Mutating an antibody Fv against bacterial ribosomal protein uL18

Target, large ribosomal subunit protein uL18: MDKNKIKQAKRIRRRGRVRARVSGTASCPRLSVFRSNRGFYVQIINDETGKTIVSASAGEVKITGKKTVVSLELGKLMARKATAKGVGRVVFDRNGYKYHGRVKAFAQGVRAGGLEF

Starting Fv: VH: QVQLQQSGTELMRPGASVKISCKAFGYTFTDYFMNWMKQRPGQGLDWIGYIFPLLDLSTNNRKFKGKATLTVDRSSSTAYMELSSLTSEDSAVYYCARSELGSDSLRYWGQGTLVTVSA VL: DIVLTQSPTYLAVSLGQRATISCRASESLYLSGNNYLHWYQQKPGQPPKLLIYRASNLASGIPARFSGSGSRTDFTLTINPVETDDVATYYCQQYLRTPQTFGSGTKLEIK

The two are predicted to dock like this:
């Protein structure tokens, strides 16, 4: 059994359960994350229209340090972009990822940047 | 009310290390970045770095890499900065200050800690 | 690192007149509708005091005679009218990019 395929399958199942309970609106859009080995990508989506309101990636954060520190700073950056578009509250969609490591650091950065969830 | 109380004046010799404290009152310590700044007499401000207490994650200005180490004690709501291998160039007033949510402005500052390194 | 250049270094202003302090950034401080520049006042023996955040927003408890303006690379702190309590050193600060940086300072005096 391929351990990578089992891990991906578990993530897909978690994503499905979260997506079923989490849906964003114009006034409280969905904050979604996507993590890869090379990157960490985030967006805020109005699910009523399917439109992405703002997006950002780890590559936009110019600091040296651990990936968790970069993710923390990315959270602050995302909150700045969101606030500029009038977004003050979001629903956080982990996209099947566990609340740990880079995902947890990102979420805490978003809160430090002034978004509520 | 929000207050940051720093440890007292430090008189140090070259080569020693010193650890400065910043105790937070009146807010949830773990929710806010804590910043540290250096100000030499009659001069401007240098940002040393900041630490996010909930996650114990810090970012230092590379100018202070190897010089300043930022830590926290969440149970006592206290931030620490340790300065190593002290020289006369480290003689300054050091401030802690809390980042405001959203704006990242520094509204609440500690009273400052004078460190003097005698040659 | 983003360099903040303040001018003038020293400013002497008569009571009741307007003081204008400039802060120029080596890179744009604009991101998504906001300018990430703050202004502080510092009196001898005291920590800095926040005056203006994000270029133009007056901090709580700060008199309306303080105002901030500008965008991207060019920012201005205006004090009008100048009062005796305003004798201090003024710093701009950017927090768009790490490391955070401060301007070199402008010392305001009453002539």

The site was a mostly helical face of uL18, with nonpolar L72 and A112 near charged E73, K76 and R80. The heavy chain (HC) covered much of it, while the light chain (LC) gathered around R80. Binder residues always carry HC or LC here, unprefixed residues are the target's, and numbering is sequential along each chain. Structures and binding verdicts alike were computed from predicted interfaces, never measured. Each trial was compared with the reference, the best design up to that point.

Trial 1 combined HC Y50F and LC L31D. The tyrosine had hydrogen bonded to E73, and the leucine had packed against R80. By the model, the variant was far less likely to bind, and no reliable pose emerged. Losing the hydroxyl or replacing a nonpolar contact with a charge could each have been responsible.

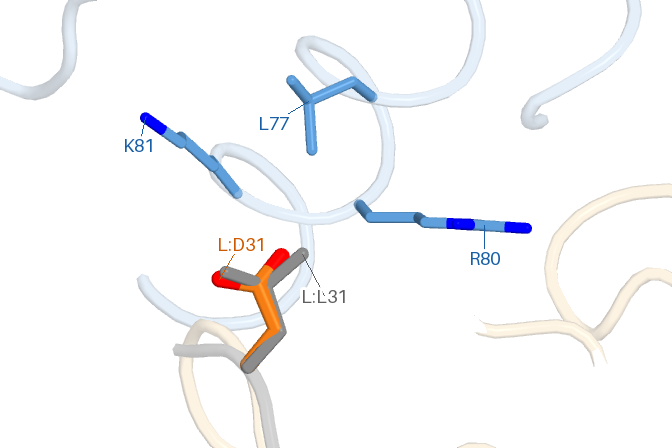
LC L31D overlaid on the reference pose, with the old side chain gray, the new one orange, and target L77, R80 and K81 blue. Each close-up shows one of several predicted models, with close polar atoms joined by dashes; a bond that most other predictions lack is treated as absent in the text.

Trial 2 paired HC D104N with LC Y95F. The aspartate had formed salt bridges with K76 and R80, while the tyrosine lay against both and hydrogen bonded to E73 and K76. Binding became far less likely in the model, which could not place the Fv confidently. Removing a charge and a hydroxyl together probably left this charged patch short of partners.

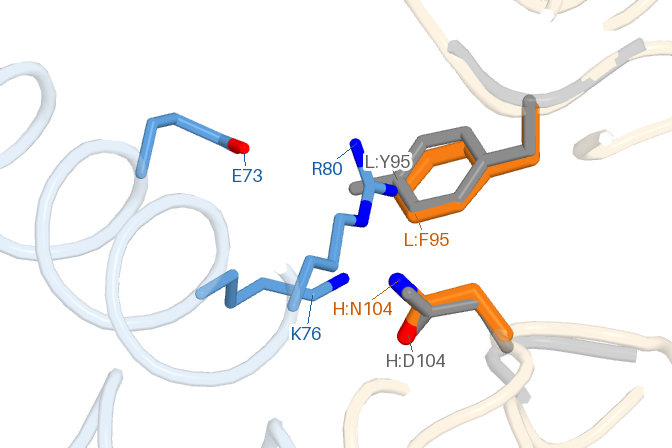
HC D104N and LC Y95F overlaid on the reference pose, with E73, K76 and R80.

Trial 3 made LC N34R, at an asparagine with no lasting target contact. The model rated it far more likely to bind, and it became the reference. The arginine packed against T83 and A84 and hydrogen bonded to T83, including its backbone. Elsewhere, HC Y50 gained a hydrogen bond to K76 and HC T59 one to E73, while LC L31 left R80. The longer side chain apparently reached an unused stretch of helix.

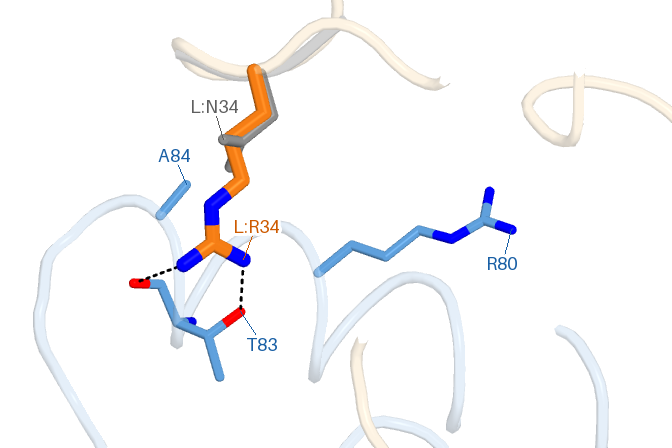
LC N34R with R80, T83 and A84.

Trial 4 tried LC R34V, replacing the arginine that met T83 and A84. The modelled likelihood of binding fell sharply. Valine made no consistent contact, probably because it was too short to span the gap.

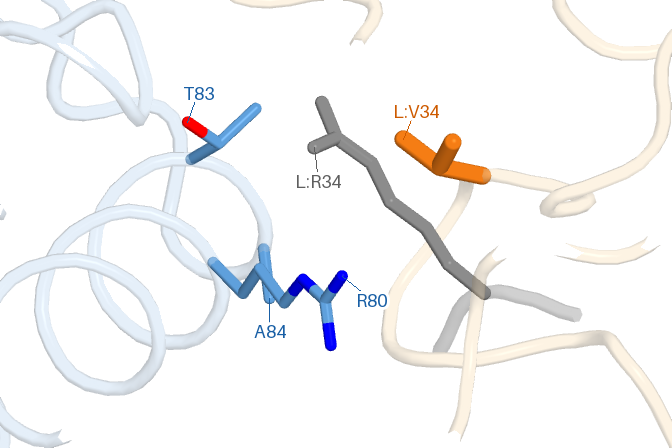
LC R34V with R80, T83 and A84.

Trial 5 combined HC L57V and LC R34L. The leucine had covered T68, V69 and L72, and the arginine T83 and A84. This pair was predicted to be much less likely to bind. HC V57 kept only V69, LC L34 merely grazed R80, and the hydrogen bonds from HC Y50 to K76 and HC T59 to E73 disappeared. Both replacements were shorter, so either could have hurt.

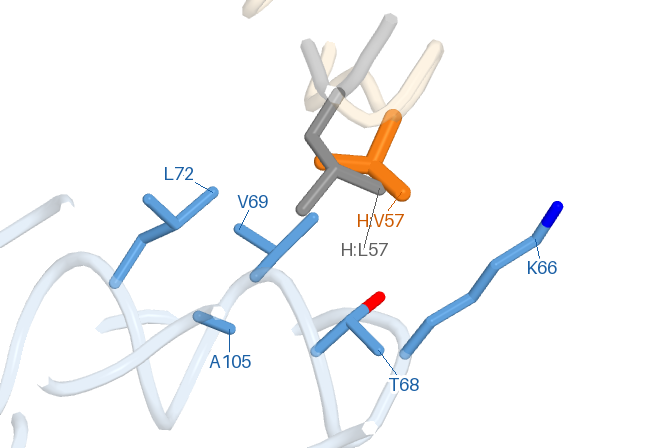
HC L57V with T68, V69 and L72.

Trial 6 made LC L31M and LC R34K, where the leucine had only brushed L77 and the arginine had held T83 and A84. The model judged binding far less likely. Methionine packed against L77 and R80, but lysine scarcely reached T83, and the same two HC hydrogen bonds were lost. Positive charge alone seemed a poor substitute for arginine's broad, flat end, although the methionine may have contributed.

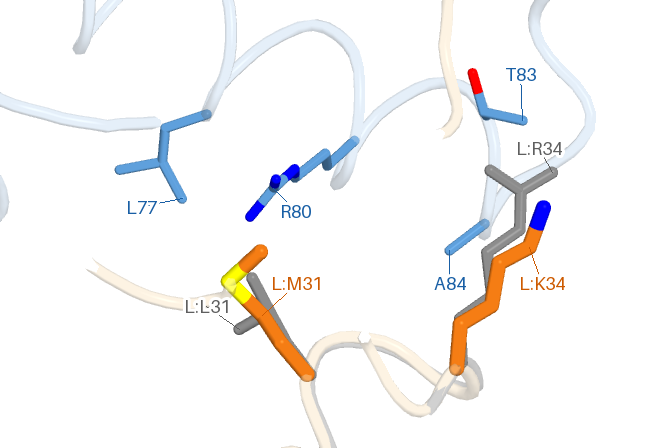
LC L31M and LC R34K with L77, R80, T83 and A84.

Trial 7 tested HC L57V alone, at the leucine spanning T68, V69 and L72. It came out far less likely to bind in the model. Valine again touched only V69, and HC T59 lost its bond to E73. Leucine's extra carbon likely mattered for covering this largely nonpolar patch.

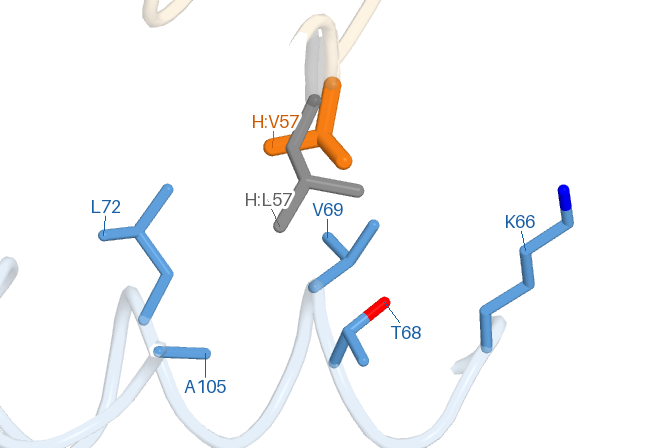
HC L57V with K66, T68, V69, L72 and A105.

Trial 8 paired HC G102T with LC S32V. The glycine had made a backbone-to-backbone hydrogen bond with A112, and the serine had skimmed K81 and A84. Predicted chances of binding dropped steeply. Valine packed against K81 and A84, but threonine met T83 and the A112 bond was gone. A branched side chain may have pushed the loop away, though neither mutation was isolated.

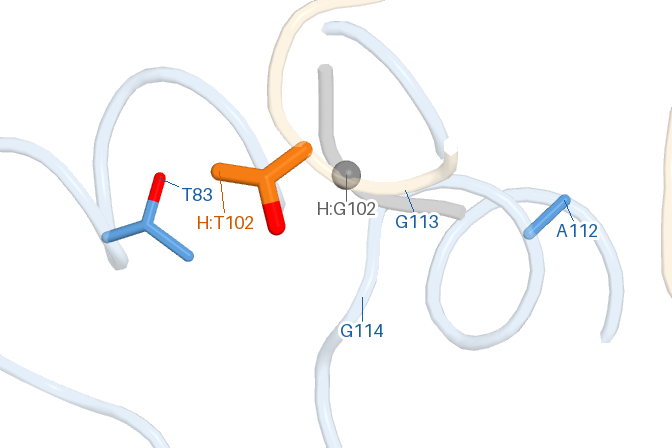
HC G102T with T83, A112, G113 and G114.

Trial 9 introduced LC L31F and LC Q100W. The leucine had lightly touched L77, and the glutamine had no regular contact. By the model, this design was more likely to bind, and both mutations entered the reference. Phenylalanine packed against L77 and K81, while tryptophan just brushed K76. HC D104 lost its salt bridge to R80, LC Y95 its packing there, and LC T98 its contact with I63. The ring's broader packing was a plausible benefit, but the credit belonged to the pair.

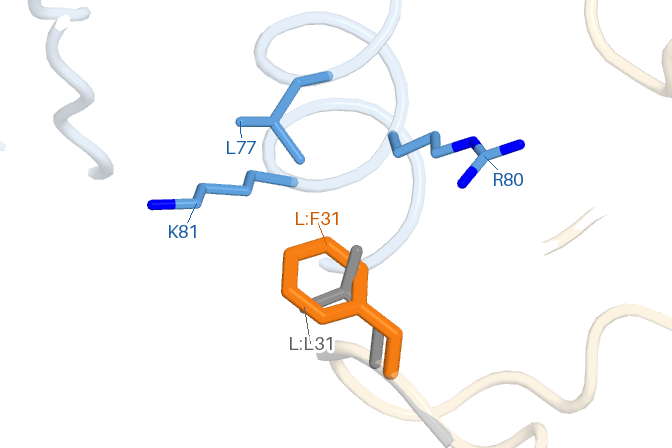
LC L31F with L77, R80 and K81.

Trial 10 made LC Y36D, at a tyrosine lying against R80. The model found the result less likely to bind. Aspartate formed a salt bridge with R80, but LC R34 lost its bond to the T83 backbone. An exposed ion pair, competing with water, perhaps could not repay that loss and the missing ring.

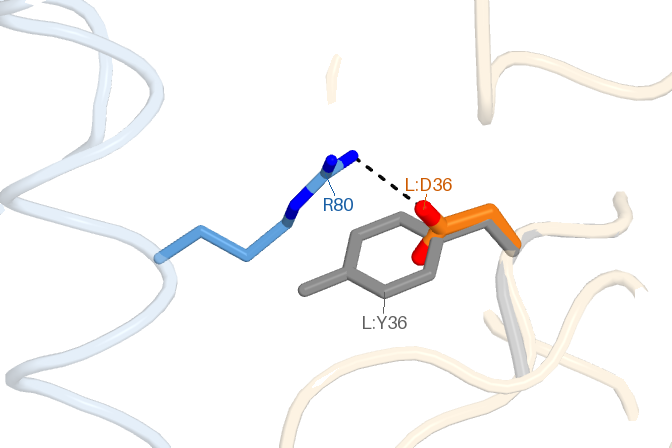
LC Y36D with R80.

Trial 11 tried HC Y50D, where tyrosine packed against E73 and hydrogen bonded to both E73 and K76. Binding was predicted to be far less likely, and no dependable pose was found. Aspartate presumably lacked the reach and brought a negative charge near E73.

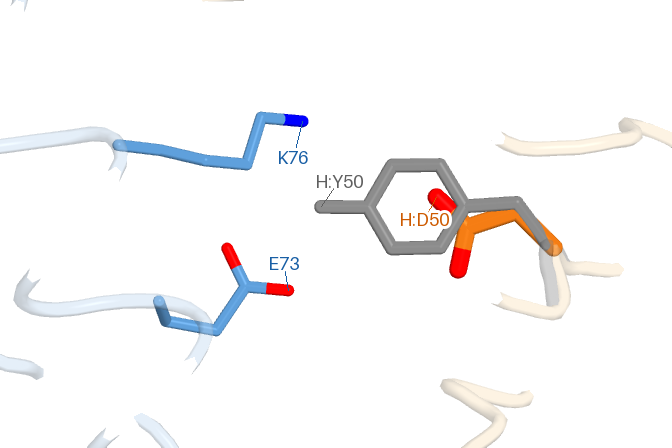
HC Y50D overlaid on the reference pose, with E73 and K76.

Trial 12 made HC D104E, lengthening the acid that paired with K76. This left the Fv less likely to bind, by the model. Glutamate packed against K76 and bridged both K76 and R80, while HC T59 lost its bond to E73. The contacts did not clearly explain the decline.

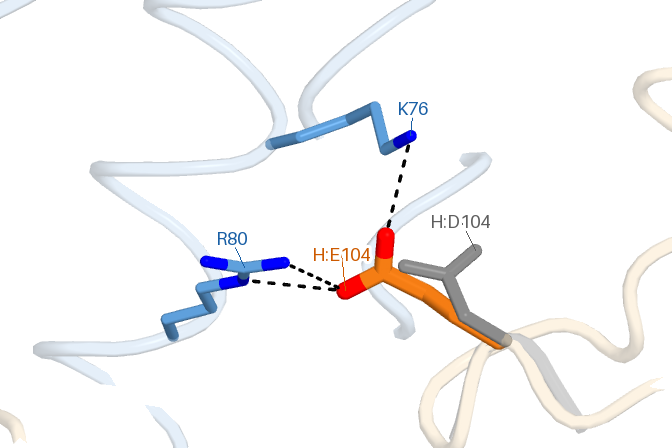
HC D104E with K76 and R80.

Trial 13 tested HC F52Y, at a ring resting on L72 and Q108. The model considered it about as likely to bind, so the reference stood. Tyrosine kept both contacts and added a hydrogen bond to Q108, which may simply have replaced a bond to water.

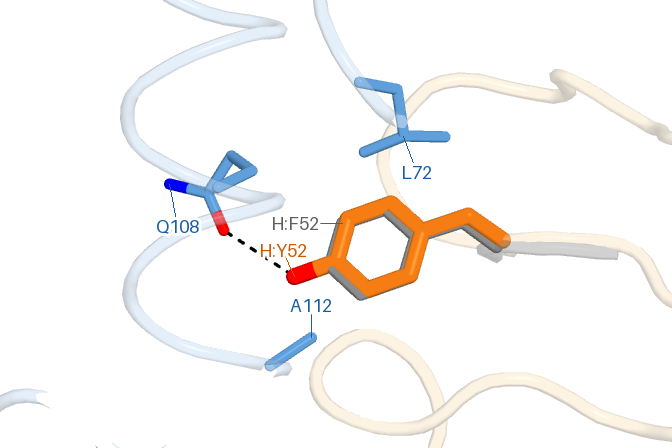
HC F52Y with L72, Q108 and A112.

Trial 14 made HC G102F, at the glycine whose backbone bonded to A112. The model put binding as much less likely and settled on no trustworthy pose. Such a close backbone approach probably left no room for a ring.

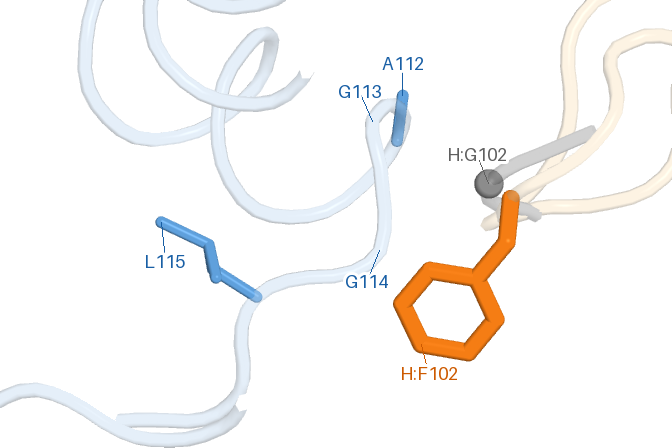
HC G102F overlaid on the reference pose, with A112, G113, G114 and L115.

Trial 15 combined HC G102D and LC L96P. Both old residues had hydrogen bonded through their backbones, to A112 and R80 respectively. The variant was far less likely to bind by the model, again without a convincing pose. Aspartate may have crowded the glycine's spot, and proline, which restricts the backbone and lacks an amide hydrogen, may have distorted its loop.

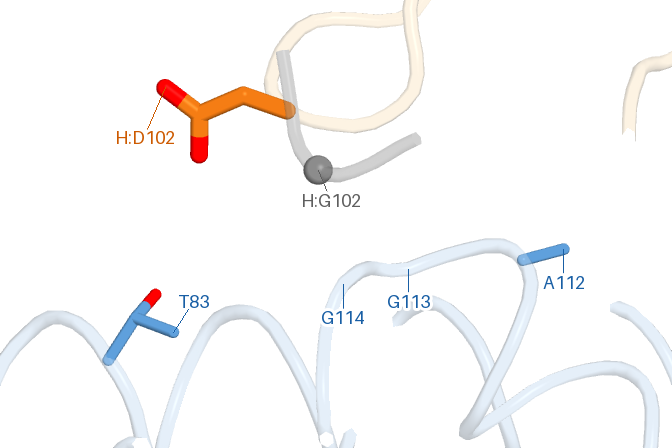
HC G102D with T83, A112, G113 and G114.

Trial 16 paired HC L101F with LC F31L. The leucine had touched A112, and the phenylalanine L77 and K81. The computed likelihood of binding went down. HC F101 still met A112 and HC D104 regained R80, but LC L31 only grazed L77. That fitted a benefit from the LC ring without proving one.

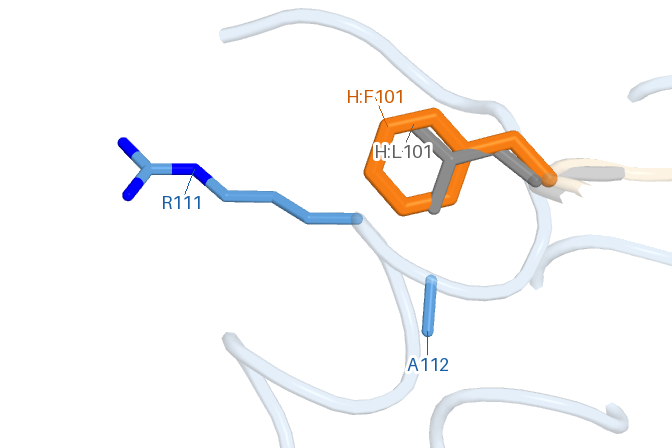
HC L101F with R111 and A112.

Trial 17 made LC R34F and LC L96E. The arginine had packed against T83 and A84 and hydrogen bonded to T83, and the leucine's backbone had bonded to R80. The model saw binding as no more or less likely, and the reference was kept. Phenylalanine preserved the packing without the hydrogen bonds, and glutamate kept the backbone bond. A broad, far-reaching side chain may therefore have been the main need at LC 34, unless the glutamate masked a loss.

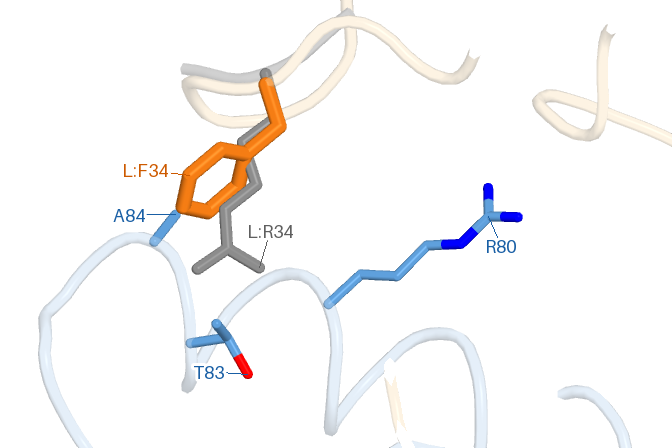
LC R34F with R80, T83 and A84.

The best design overall came from trial 9 and carried LC N34R, LC L31F and LC Q100W. It had a confidently predicted interface and was modelled as far more likely to bind than the start.

Final Fv: VH: QVQLQQSGTELMRPGASVKISCKAFGYTFTDYFMNWMKQRPGQGLDWIGYIFPLLDLSTNNRKFKGKATLTVDRSSSTAYMELSSLTSEDSAVYYCARSELGSDSLRYWGQGTLVTVSA VL: DIVLTQSPTYLAVSLGQRATISCRASESLYFSGRNYLHWYQQKPGQPPKLLIYRASNLASGIPARFSGSGSRTDFTLTINPVETDDVATYYCQQYLRTPWTFGSGTKLEIK

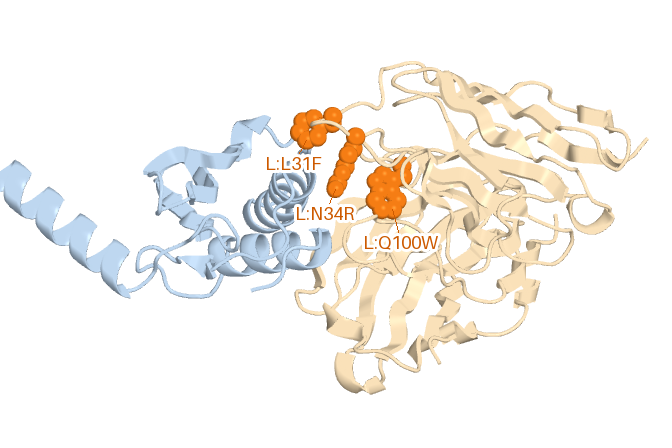
The final complex, with uL18 pale blue, the Fv pale orange and the changed side chains as orange spheres.

For this target, the predictions favored arginine at LC 34 to reach T83 and A84, with phenylalanine a possible alternative tested only in a pair. They favored leucine at HC 57 over T68, V69 and L72, either phenylalanine or tyrosine at HC 52, and glycine at HC 102 for the backbone bond to A112. The charged patch was best served by tyrosine at HC 50, aspartate at HC 104 and tyrosine at LC 36. Phenylalanine at LC 31 against L77 and K81 was favored together with tryptophan at LC 100. HC F33 and HC L55 also packed into the interface but were never varied.

The predictions argued against shortening LC 34 or HC 57, adding a side chain at HC 102, or trading the tyrosines at HC 50 and LC 36 for aspartate. An extra salt bridge or hydrogen bond did not by itself improve predicted binding, so preserving close packing was the safer guide.